Mutating a nanobody against a gamma-glutamylcyclotransferase

The target is a gamma-glutamylcyclotransferase from Sphingomonadales: MTDTLLFACGTLTLEKVHVALFGRVLDYEEDALPGYTARTVLLEDQEILSTTGSATHLSMVPSDAPGAAVQGRVMHLTEAELTRMDPHQSEHHRRTRVTLASGREAWAYLGG

The starting nanobody, numbered sequentially, is: EVQLVESGGGLVQAGGSLRLSCVASGIILSEVSTAWYRQPPGNERDWVATIVLRYTMYADSVKGRFTVSRDNAKNTLYLQMNSLEPEDTATYYCWDDDRDIWGQGTLVTVSS

All structures and binding outcomes here are computed predictions, not measurements.

The first step is T50S, in the binder's CDR2, where threonine hydrogen-bonds to the backbone of target G67. The mutation is computed to be unfavorable, and the starting design remains the incumbent. No reliable pose emerges. Serine keeps the hydroxyl, so threonine's methyl may help orient it.

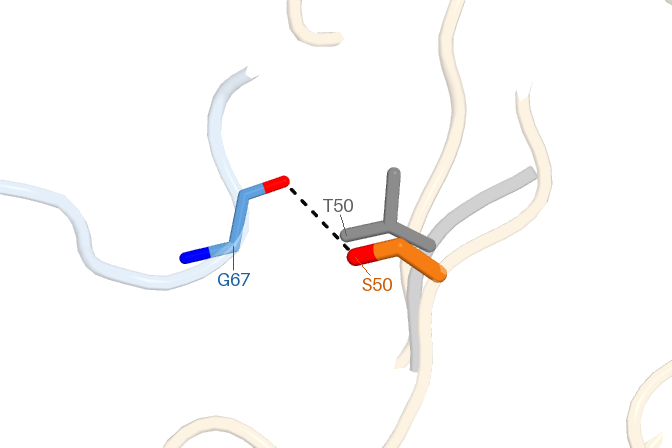
T50S near target G67, with the old side chain gray, the new one orange and the target blue. Only one of the repeated predictions is pictured each time, with dashes for its possible hydrogen bonds; a bond that most other predictions lack is treated as absent in the text.

Next comes L53Y/Y55F/W95K/D97N. In CDR2, L53 rests against target E30, D31 and Q71, and Y55 against target D31, A101 and S102. In CDR3, W95 covers target A65 and A68, while D97 touches target A68 and hydrogen-bonds to the A69 backbone. The variant is predicted to bind worse. Its placement is uncertain, though burying lysine against alanines could be costly.

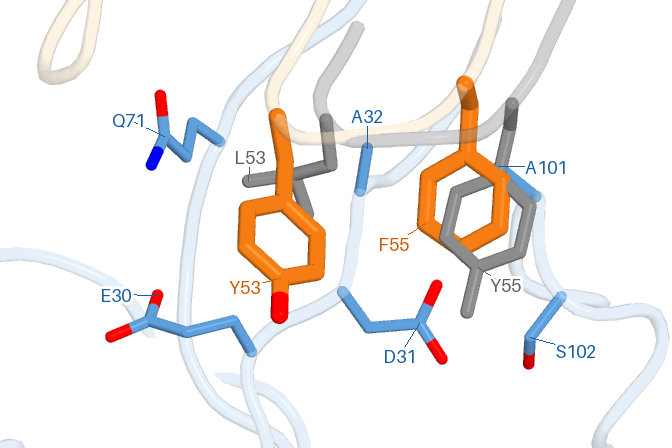
Y55F and L53Y with target E30, D31, A32, Q71, A101 and S102.

V32F/S33A/Y55F/W95F combines changes at those two binder aromatics with two in CDR1, where V32 grazes target Q71 and S33 grazes target A69 and Q71. The modelled interface deteriorates sharply. Without a dependable pose, the loss cannot be assigned to any one mutation.

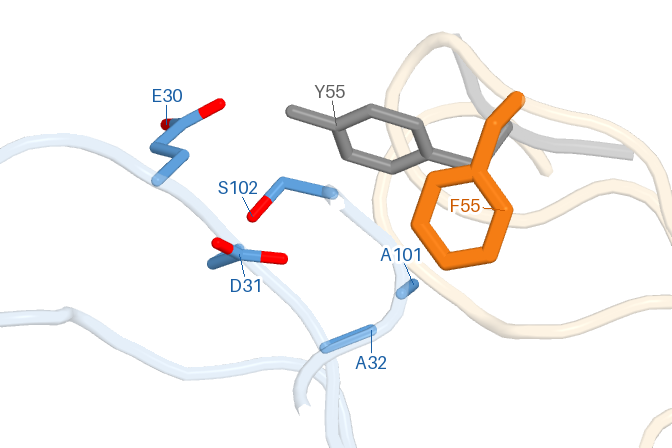
Y55F, overlaid on the incumbent's pose, near target D31, A101 and S102.

Y55H/D97M replaces the ring beside target D31, A101 and S102 and the carboxylate bonded to target A69. It is far inferior by the score and docks ambiguously. Methionine cannot reproduce that hydrogen bond, and histidine offers less nonpolar surface; either could matter.

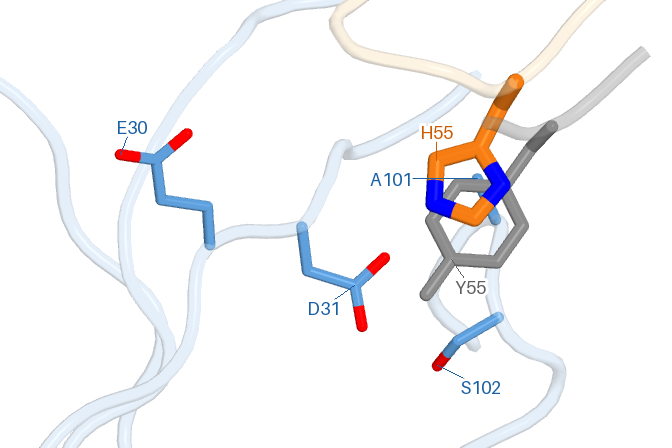
Y55H with target E30, D31, A101 and S102.

S33R/L53A enlarges the serine near target A69 and Q71 and trims the leucine lying on target E30, D31 and Q71. The pair is expected to reduce affinity greatly. No pose is convincing, but arginine may be too bulky so close to the target's strand.

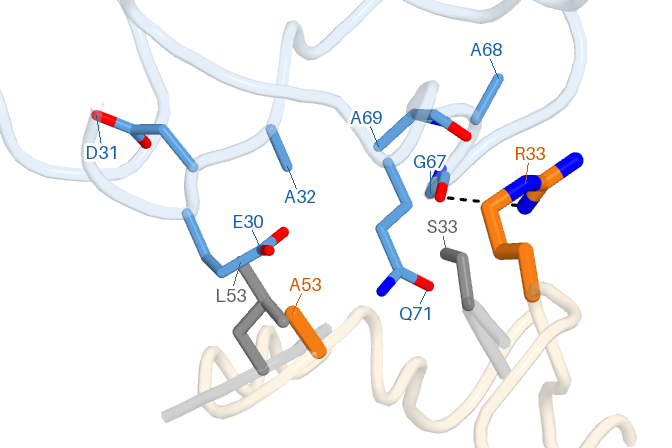
L53A and S33R near target E30, D31, A69 and Q71.

S33A alone removes just the hydroxyl from that lightly touching binder serine. It is computed to be strongly unfavorable, with no settled binding mode. Such faint contacts do not explain the loss, although it suggests the hydroxyl has a role.

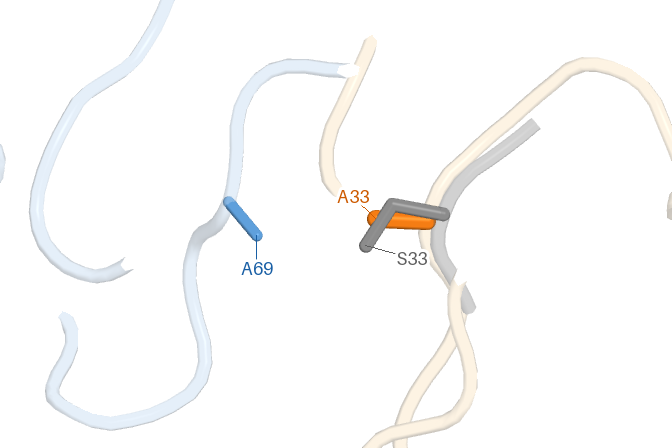
S33A beside target A69.

V52Q/R54T alters CDR2, where V52 leans on target A32 and R54 has no consistent partner. Predicted binding is much worse, and the nanobody cannot be placed with assurance. A polar amide may suit the alanine contact poorly, but neither mutation is isolated.

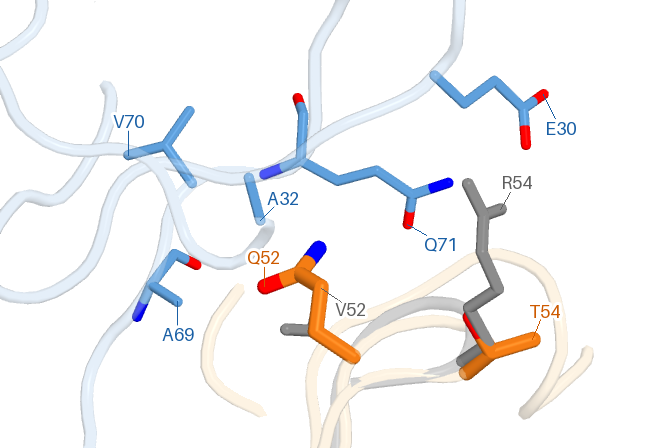
V52Q and R54T, overlaid on the incumbent's pose, near target A32, A69 and Q71.

Y55P takes away the ring that meets target D31, A101 and S102. By the score it is greatly inferior, and its pose is unresolved. Proline probably cannot span that patch, and it may also distort CDR2.

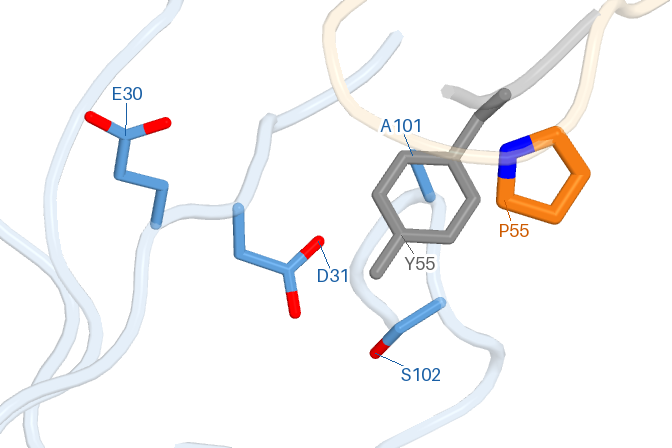
Y55P, overlaid on the incumbent's pose, with target E30, D31, A101 and S102.

L53I/D97A reshapes the side chain on target E30, D31 and Q71 and truncates the one bonded to target A69. These mutations are expected to reduce affinity. No trustworthy pose results, though alanine would give up the hydrogen bond with little in return.

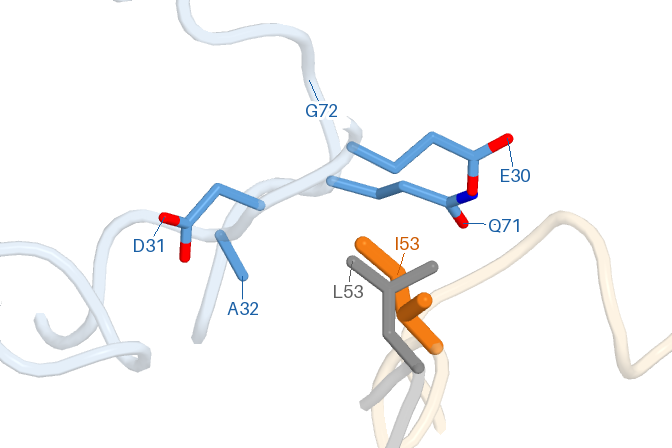
L53I near target E30, D31 and Q71.

V32T/T50S/V52Q/W95I changes the binder residues facing target Q71, G67, A32 and the A65/A68 pair, respectively. The modelled interface deteriorates badly, leaving no clear docking arrangement. T50S, already unfavorable alone, may contribute.

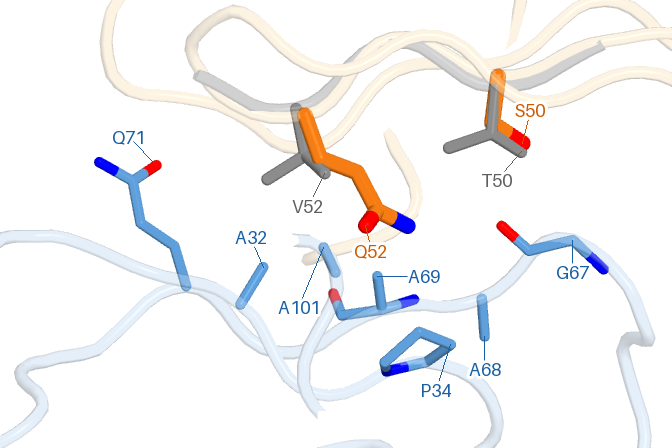
V52Q and T50S, overlaid on the incumbent's pose, near target A32, G67 and A69.

Y55F/D97L removes the hydroxyl from the ring against target D31, A101 and S102 and replaces the aspartate at target A68 and A69. The variant is predicted to bind worse, so the starting design still stands. F55 keeps the tyrosine's contacts, but L97 retains only target A68. The hydrogen bond from binder Y37 to target G67 also disappears, as does W95's contact with target A68. Lost backbone bonding is a plausible cause.

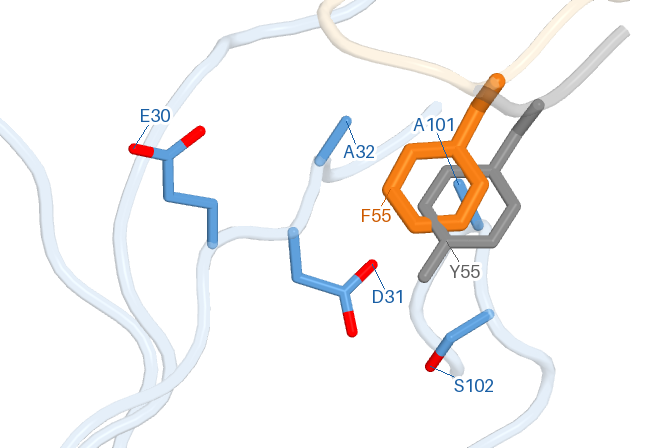
Y55F with target E30, D31, A32, A101 and S102.

E31T/L53G/Y55F/D97Y changes those same two positions, along with binder E31, which skims target Q71, and L53, on target E30, D31 and Q71. The modelled interface improves, and this becomes the incumbent. Y97 spreads across target T37, A65, G67 and A68 and hydrogen-bonds to the P66 backbone. F55 adds target A32, while T31 and G53 only brush target Q71.

Elsewhere, binder S33 gains a hydrogen bond to the target A69 backbone, and T50 and V52 settle against target G67 and A69, respectively. Binder Y37 loses its bond to target G67, M57 leaves target P34, and W95 leaves target A68. Tyrosine's combination of a broad ring and a hydroxyl plausibly suits the exposed loop, and glycine may permit a closer approach, but the credit belongs to all four mutations together.

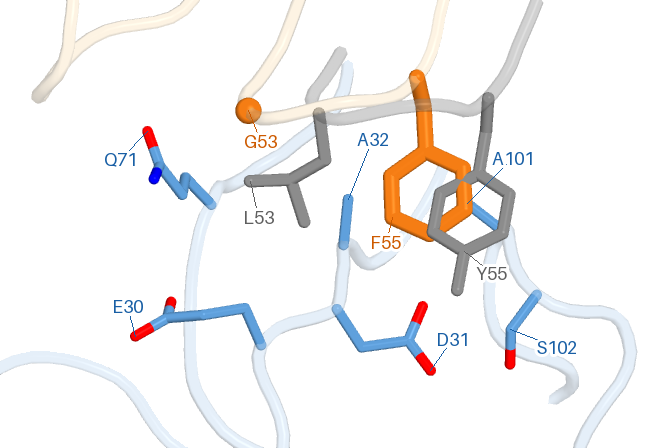
Y55F and L53G with target E30, D31, A32, Q71, A101 and S102.

M57F replaces a CDR2 methionine that now lies against target G67. It is superior by the score and is carried forward. F57 makes only glancing contact with target G67, A69 and A101, which hardly explains the gain; a stiffer side chain might help hold CDR2 in shape.

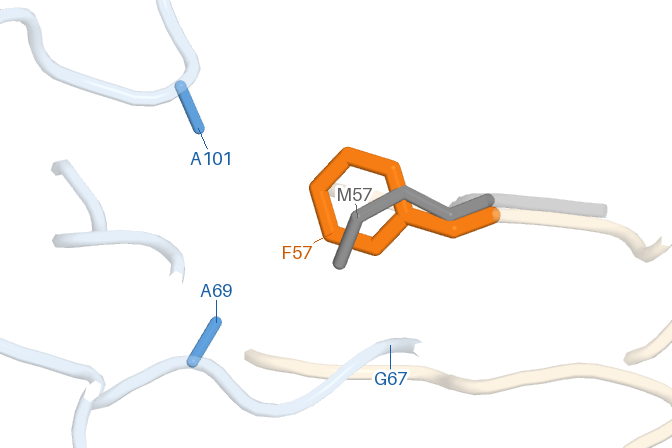
M57F with target G67, A69 and A101.

W95Y/D98Q alters CDR3. W95 touches target A65, while D98 contacts target A38, hydrogen-bonds to its backbone, and bonds through its own backbone to target R39. The pair is expected to enhance affinity and becomes the incumbent. Y95 has no persistent target contact, and Q98 keeps the A38 contact and R39 bond but loses the A38 bond. Contacts do not account for the improvement, though shedding a partly buried charge could help.

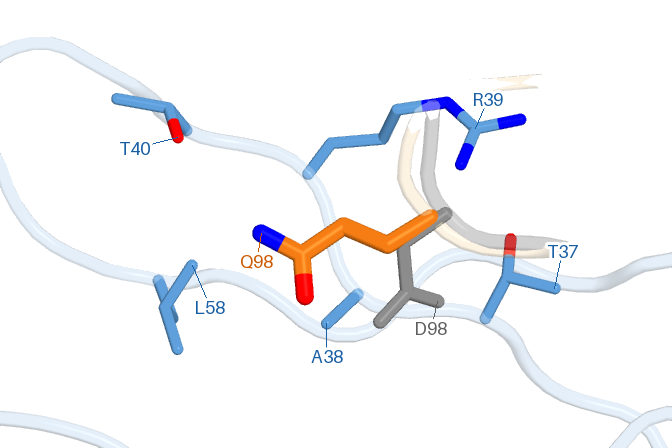
D98Q with target T37, A38, R39, T40 and L58.

F55L substitutes an aliphatic side chain for the ring seated on target D31, A32, A101 and S102. This is computed to be highly unfavorable. L55 just reaches target D31 and A32 and loses the A101–S102 loop. As with proline, the likely problem is too little reach to bridge strand and loop.

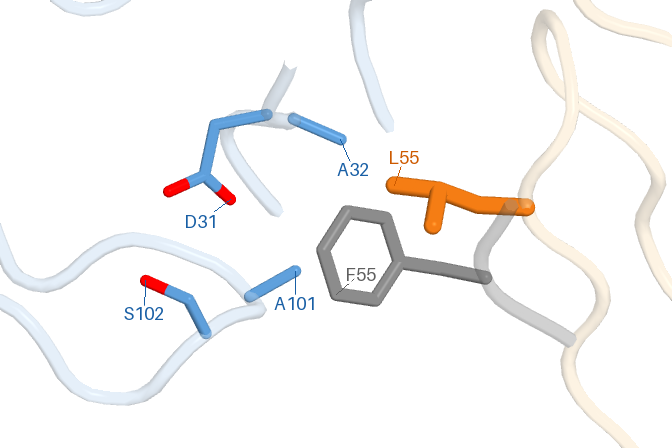
F55L with target D31, A32, A101 and S102.

V32T/T50S/V52F/Y97L changes binder V32, grazing target Q71; T50, bonded to target G67; V52, against target A32, A69 and Q71; and Y97, covering target T37 and the A65–A68 loop. The variant is predicted to bind far worse, and the incumbent stays. No credible pose is found. Losing the tyrosine's ring and hydroxyl could hurt, as could crowding at position 52, but the effects are inseparable.

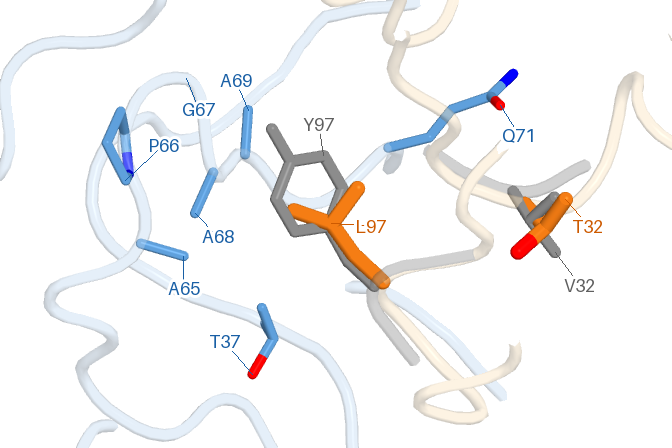
Y97L and V32T, overlaid on the incumbent's pose, near target T37, A65–A69 and Q71.

The best design carries E31T/L53G/Y55F/M57F/W95Y/D97Y/D98Q and is far superior to the start by the score, with a moderately confident predicted interface. Its sequence is: EVQLVESGGGLVQAGGSLRLSCVASGIILSTVSTAWYRQPPGNERDWVATIVGRFTFYADSVKGRFTVSRDNAKNTLYLQMNSLEPEDTATYYCYDYQRDIWGQGTLVTVSS

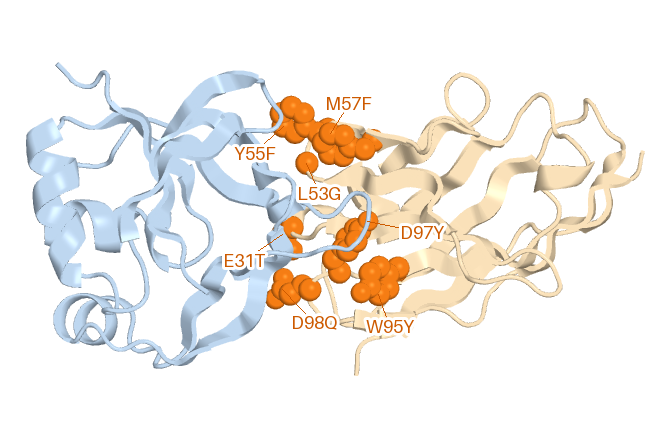
The final complex, with the target pale blue, the binder pale orange and mutated side chains as orange spheres.

The predictions favor a binder that covers this target's small side chains and hydrogen-bonds to its exposed backbone. At the target's A65–A68 loop, binder Y97 supplies both a ring and a bond to P66, while framework W47 lies over target P66 and G67. Binder T50 and S33 offer small hydroxyl-bearing side chains to the backbones of target G67 and A69. Binder position 55 favors an aromatic ring bridging target D31 and A32 to A101 and S102, with compact, nonpolar V52 nearby on target A32, A69 and Q71. The backbones of binder S30 and Q98 add bonds to target Q71 and R39.

Phenylalanine is favored over methionine at binder position 57, whereas T31, G53, Y95, Y97 and Q98 are supported only in combination. The clearest mutations to avoid, each computed to be unfavorable alone, are S33A, T50S, and proline or leucine at position 55.